# Reshaping a minibinder's interface with a PadR family regulator

The target is a bacterial transcriptional regulator of the PadR family, and the starting design is an 86-residue minibinder. Every structure and every effect on binding here is computed, not measured.

Target sequence: MMNIEKWQSQIRKGTLEFIILLTLRKEEFYGYELIKKIKSTIEIETSEGTIYPILTRLKTLAYVTTRWDNPESGMPRKYYKITNEGNKMLSLMTAEWKSYSGSINRLIED

Starting design: MSVIKELSKILEAIVREAQKEGLDKEFDELLTDLESRYYKAVSLYFKVKNDPENREKYLKLLKKAKKEFLELAEEVAEELAEAIAQ

The binder meets the target with two helices. On helix 1, Leu11, Glu12, Val15, Arg16 and Gln19 lie against the target's strand residue Trp68 and the following loop, from Asn70 to Pro76. On helix 2, Asp28 forms salt bridges with target Lys59 and Lys78, Thr32 and Ser36 rest against target Tyr52, and Tyr39 meets target Tyr30 and Tyr32.

Each candidate is made from, and compared with, the best design so far, called the parent sequence. All replacements are in the binder.

## 1. Glu35 to Phe and Tyr38 to Glu

With Glu35 to Phe and Tyr38 to Glu installed, the binder is predicted to be inferior. Position 35 trades a hydrogen bond to the target's Lys78 backbone for packing against its Tyr52 and Pro53. Position 38 leaves target Met75 and only grazes Trp68 and Lys78. The binder also sits differently, and neither replacement can be blamed alone. Both are dropped.

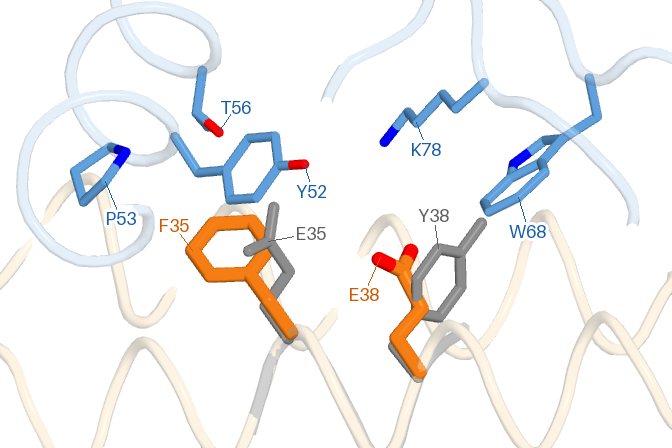
Glu35 to Phe and Tyr38 to Glu, with the old binder laid onto the new pose, old side chains in gray, new ones in orange, and target Tyr52, Pro53, Thr56, Trp68 and Lys78 in blue. Only one of the repeated predictions is pictured each time, with dashes for its possible hydrogen bonds; the description keeps to bonds found in a majority of the models.

## 2. Phe46 to Glu

Computed for Phe46 to Glu: tighter binding to the target. Either side chain merely brushes target Tyr32, while binder Glu35 exchanges its bond to the target's Lys78 backbone for packing against Tyr52. These contacts do not readily explain the gain. Glu46 is carried forward.

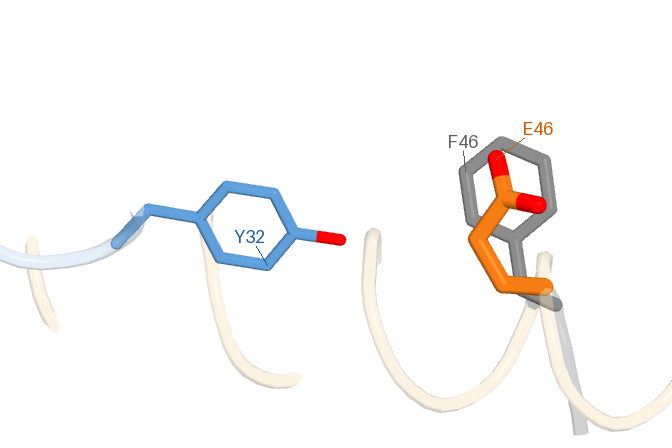
Phe46 to Glu beside target Tyr32.

## 3. Arg16 to Lys and Ser36 to Arg

The candidate with Arg16 to Lys and Ser36 to Arg has a higher predicted affinity than the parent sequence. Lys16 keeps arginine's hydrogen bonds to the target backbone at Pro71 and Gly74 and also bonds to that of Glu72. Arg36 retains target Tyr52 and reaches Glu48, whose charge complements its own. Binder Glu12 and Gln19 gain backbone bonds to target Gly74 and Asp69, respectively. Either replacement could be responsible, and both are kept.

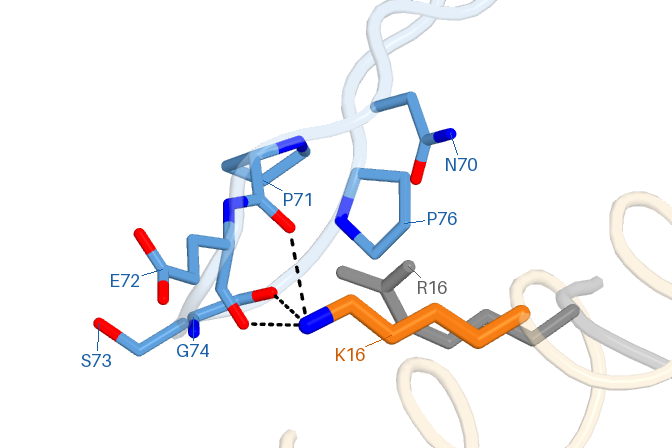
Arg16 to Lys beside target Asn70, Pro71, Glu72, Ser73, Gly74 and Pro76.

## 4. Glu12 to Ala

When Glu12 to Ala is applied, binding is expected to weaken sharply. Glu12 lies along target Gly74, Met75 and Pro76 and bonds to the Gly74 backbone, whereas alanine reaches only Pro76. Binder Lys16 also loses target Gly74 and Pro76, suggesting that these helix neighbors hold the loop together. Glu12 stays.

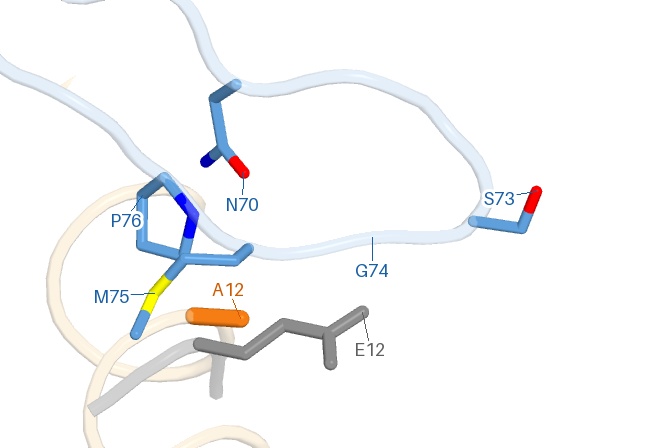
Glu12 to Ala near target Gly74, Met75 and Pro76.

## 5. Val42 to Leu

Against the target, Val42 to Leu makes for roughly unchanged predicted binding. Both side chains rest against target Tyr32, which apparently has room for the larger one. Binder Lys40 gains contact with target Glu48 as binder Ser43 loses its hydrogen bond there. The parent sequence keeps Val42.

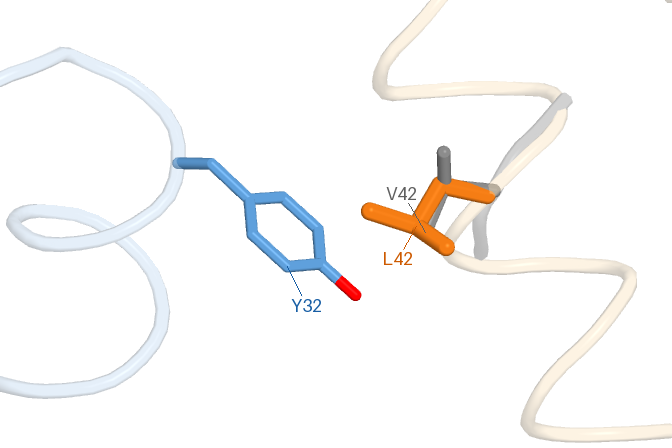
Val42 to Leu beside target Tyr32.

## 6. Lys16 to Tyr

If Lys16 to Tyr is applied, predicted binding falls steeply. Tyrosine leans on target Asn70 and still bonds to the Pro71 backbone, but lysine's contacts with Glu72, Gly74 and Pro76 disappear. Binder Glu12 loses target Gly74 and Met75 as well. A flexible, positively charged side chain probably suits the loop's carbonyls better than a stiff ring. Lys16 stays.

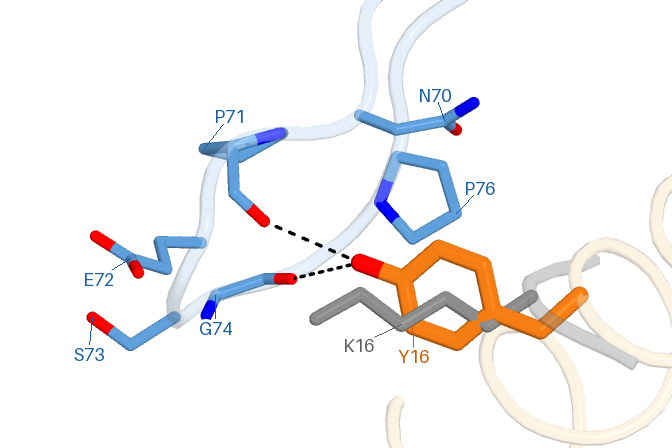
Lys16 to Tyr near target Asn70, Pro71, Glu72 and Gly74.

## 7. Glu35 to Asp

With Glu35 to Asp installed, the binder is expected to prove inferior. Aspartate preserves the hydrogen bond to target Tyr52 and the packing against Trp68, but misses the Lys78 backbone, to which glutamate bonds in this parent sequence. Binder Ser43 also loses target Glu48. Since the charge is conserved, shorter reach is the likely cause. Glu35 stays.

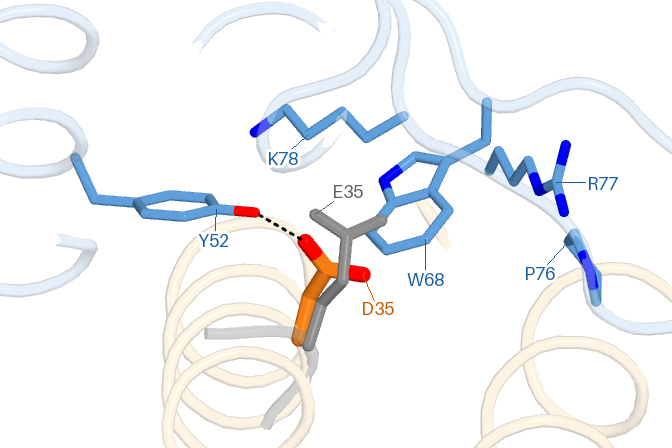
Glu35 to Asp among target Tyr52, Trp68 and Lys78.

## 8. Leu31 to Gln

Computed for Leu31 to Gln: much weaker binding. Both residues touch target Trp68, but a polar amide is plausibly a poorer partner for the indole ring. The disturbance extends to helix 1, where binder Glu12 loses target Gly74 and Met75. The candidate is set aside.

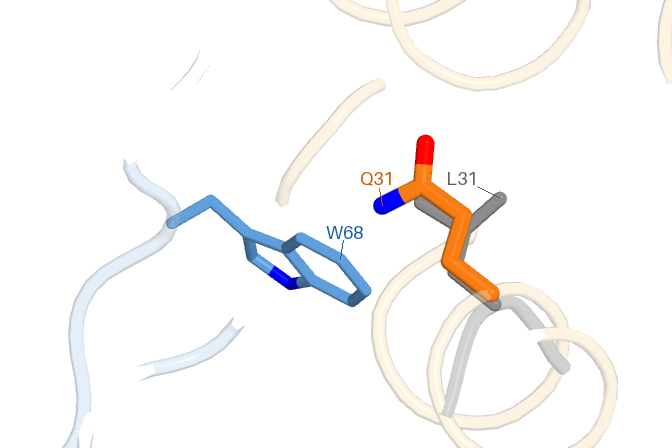
Leu31 to Gln beside target Trp68.

## 9. Leu11 to Trp

The Leu11 to Trp candidate's modelled affinity is lower than that of the parent sequence. Tryptophan keeps target Met75 and adds Trp68, yet binder Glu12 and Lys16 lose their bonds to target Gly74, and binder Gln19 its bond to target Asp69. The bulky ring seems to gain packing at the expense of the loop's backbone hydrogen bonds. Leu11 stays.

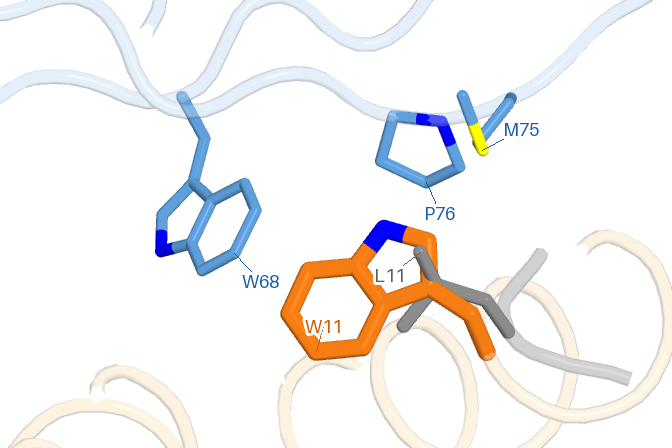
Leu11 to Trp near target Trp68, Met75 and Pro76.

## 10. Val15 to Glu

When Val15 to Glu is applied, binding is predicted to weaken greatly. Valine nestles against target Trp68 and Pro76, while the candidate cannot be placed reliably on the target. The cost of burying a charge between these rings is a reasonable explanation. Val15 stays.

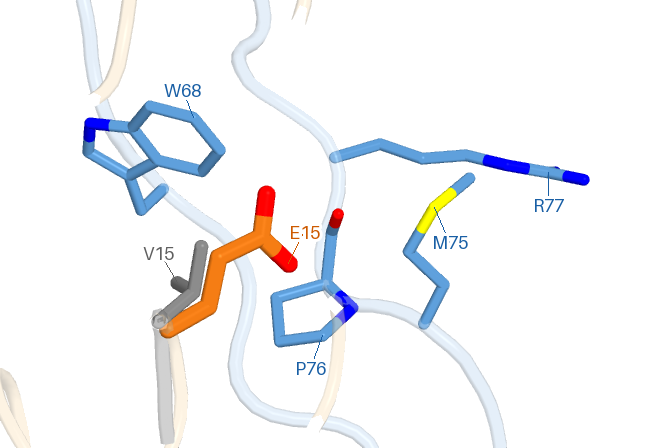
Val15 to Glu, laid onto the earlier design's pose, with target Trp68, Met75, Pro76 and Arg77.

## 11. Leu31 to Val and Ser43 to His

Together, Leu31 to Val and Ser43 to His make for a far worse predicted binder. The smaller Val31 still touches target Trp68. His43 loses serine's hydrogen bond to target Glu48 and only skims the surface there. Binder Glu12 and Lys16 also let go of target Gly74. The loss cannot be divided between the replacements, and neither is kept.

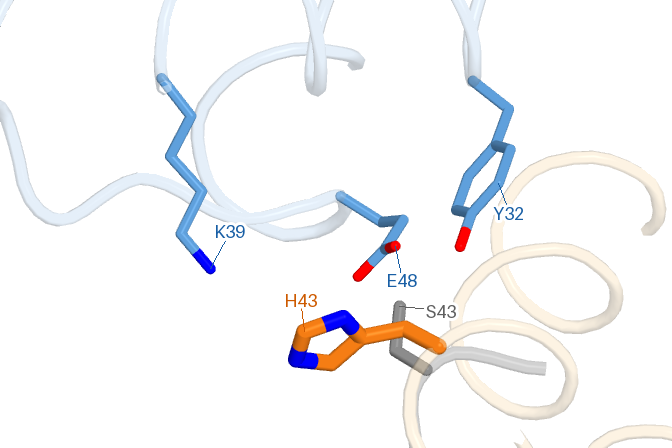
Ser43 to His near target Tyr32, Lys39 and Glu48.

## 12. Leu31 to Phe

If Leu31 to Phe is applied, computed binding drops sharply. Phenylalanine still meets target Trp68, but binder Asp28 loses its hydrogen bond to that residue, and binder Gln19 rearranges its contacts with the target loop. Alongside the glutamine result, this suggests that the site needs leucine's shape as well as its hydrophobicity. Leu31 stays.

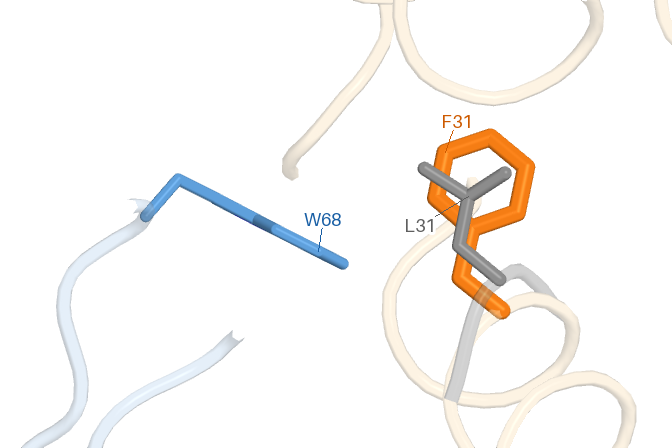
Leu31 to Phe beside target Trp68.

## 13. Arg36 to Leu

With Arg36 to Leu installed, the binder is predicted to be far inferior. Like the original serine, leucine touches target Tyr52 without reaching Glu48. Binder Thr32 also loses its packing against target Tyr52, and binder Glu35 its hydrogen bond there. Arginine's length and charge probably help organize this patch. Arg36 stays.

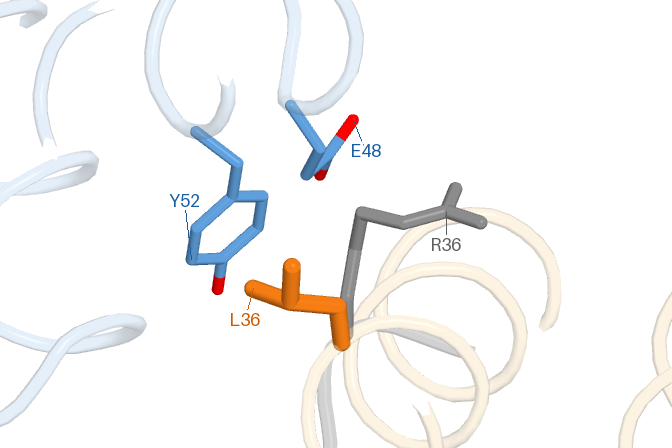
Arg36 to Leu near target Glu48 and Tyr52.

## 14. Glu35 to Asp and Tyr39 to Phe

Computed for Glu35 to Asp with Tyr39 to Phe: much weaker binding. In the parent sequence, Glu35 engages target Tyr52, Trp68 and Lys78, and Tyr39 lies against target Tyr30, Tyr32 and Met75. The candidate yields no dependable arrangement for comparison. Asp35 alone costs less, so removing the tyrosine hydroxyl appears to add harm, at least in this combination. Both replacements are dropped.

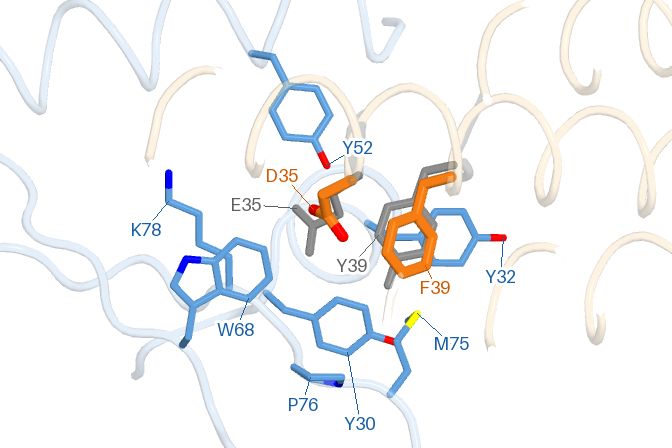
Tyr39 to Phe and Glu35 to Asp among target Tyr30, Tyr32, Tyr52, Trp68, Met75 and Lys78.

## 15. Asp28 to Asn

The Asp28 to Asn candidate's predicted affinity is far below that of the parent sequence. Aspartate pairs with target Lys59 and Lys78 and hydrogen-bonds to Trp68. With asparagine, similar in size but neutral, the binder's placement becomes uncertain, which points to a need for the negative charge. Asp28 stays.

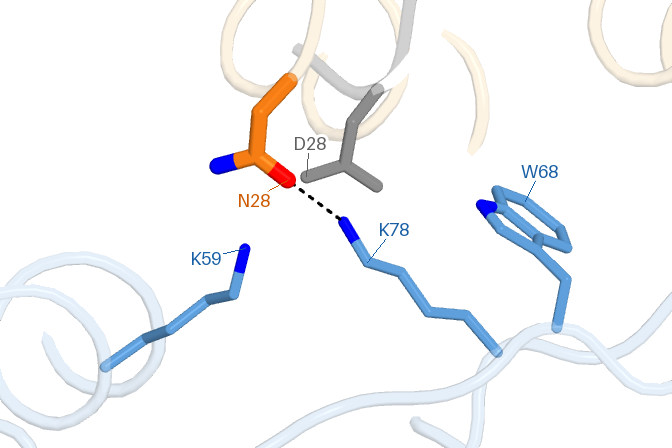
Asp28 to Asn near target Lys59, Trp68 and Lys78.

## 16. Gln19 to Leu

When Gln19 to Leu is applied, binding is expected to strengthen. Leucine gives up a hydrogen bond to the target's Asp69 backbone, keeps its Asn70 and Pro76 contacts, and adds Trp68. Extending the hydrophobic patch formed by binder Val15 and Leu31 apparently outweighs the lost bond. Leu19 joins the parent sequence.

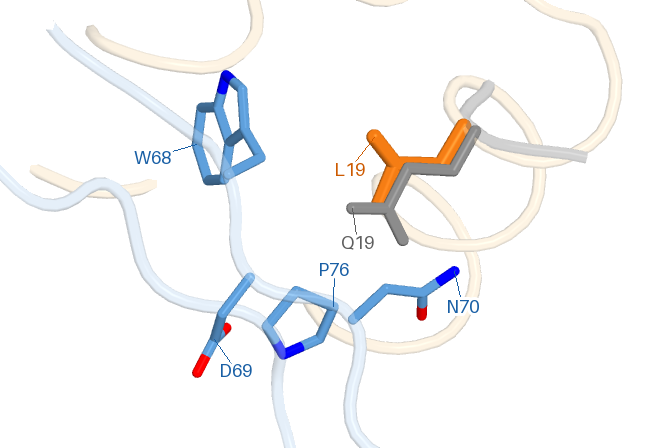
Gln19 to Leu among target Trp68, Asp69, Asn70 and Pro76.

## 17. Leu19 to Glu

Against the target, Leu19 to Glu makes for a much worse predicted binder. Glutamate hydrogen-bonds to target Asn70 but abandons Trp68 and Pro76. Binder Glu12 also loses packing against the loop, and binder Asp28 its bond to target Trp68. Nonpolar coverage again seems worth more here than a hydrogen bond. Leu19 stays.

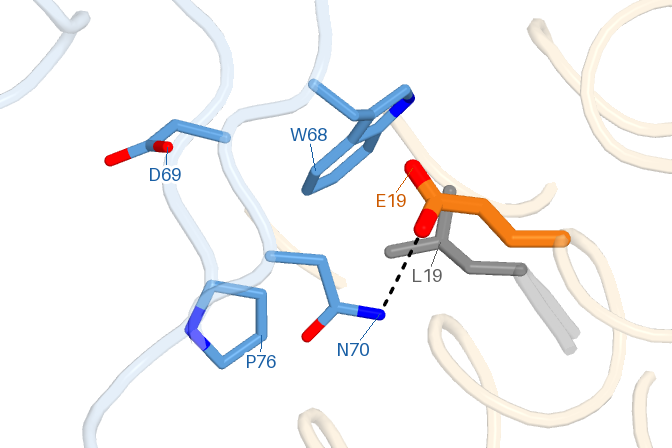
Leu19 to Glu among target Trp68, Asp69, Asn70 and Pro76.

## 18. Lys9 to Pro

If Lys9 to Pro is applied, predicted binding stays about flat. Neither residue makes lasting contact with the target, which may explain the indifference. Proline generally strains helices, however, so this is no assurance that helix 1 remains as stable. Lys9 stays.

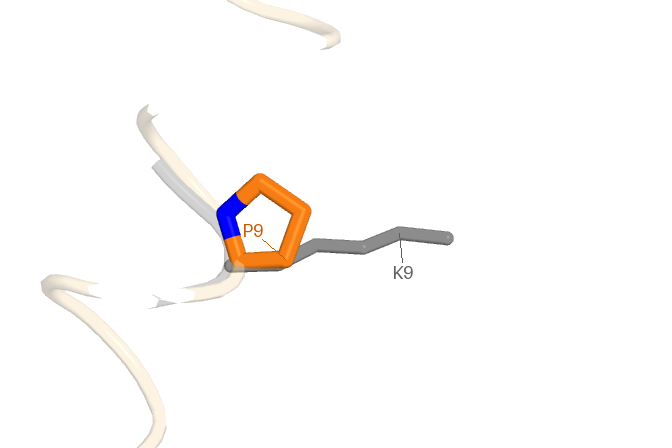
Lys9 to Pro, with no target residue close enough to draw.

## 19. Tyr45 to Ala

With Tyr45 to Ala installed, the binder is expected to be roughly equivalent. Neither side chain consistently engages the target. The neighboring binder Glu46 gains a hydrogen bond to target Tyr32 and a salt bridge with target Lys36, without evident benefit. Tyr45 stays.

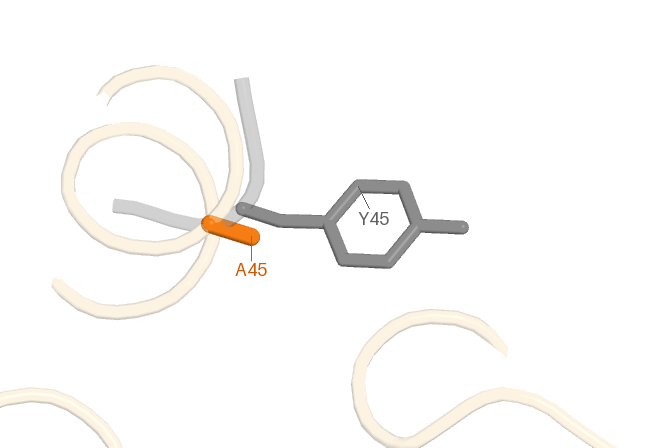
Tyr45 to Ala, with no target residue close enough to draw.

## The final design

Candidate 16 is the best overall, with far better predicted binding than the starting design. It carries Arg16 to Lys, Gln19 to Leu, Ser36 to Arg and Phe46 to Glu, and its interface is modelled with confidence.

Final sequence: MSVIKELSKILEAIVKEALKEGLDKEFDELLTDLERRYYKAVSLYEKVKNDPENREKYLKLLKKAKKEFLELAEEVAEELAEAIAQ

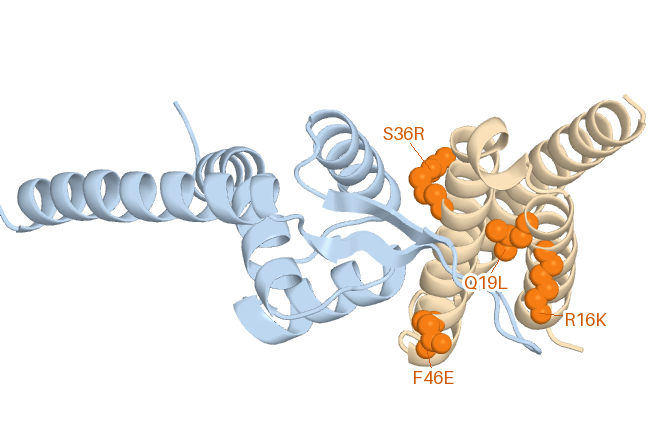
The whole final complex, with the target pale blue, the binder pale orange, and side chains that differ from the start as orange spheres.

## What this target wants from a binder

The predictions favor aliphatic side chains around target Trp68, Met75 and Pro76, supplied by binder Leu11, Val15, Leu19 and Leu31. Beside this patch they favor long polar residues, binder Glu12 and Lys16, lying along the target loop, with the lysine bonding to its backbone.

On helix 2, they favor a negative charge at binder position 28 for target Lys59 and Lys78, glutamate's reach at 35 for target Tyr52 and the Lys78 backbone, and arginine at 36 across target Glu48 and Tyr52. Binder Tyr39, which hydrogen-bonds to target Arg77 in the final design, also appears worth keeping. Glutamate is preferred to phenylalanine at binder position 46 for unclear reasons, while positions 9, 42 and 45 tolerate the replacements tried.

In the binder, the predictions disfavor negative charge at 15 or 19, a polar amide at 31, aromatic bulk at 11, 16 or 31, shorter side chains at 12 or 35, and loss of charge at 28 or 36. Several weaker candidates keep their local contact while loosening the hold on target Gly74, so the favored side chain is one that both fits its own site and leaves its neighbors' contacts intact.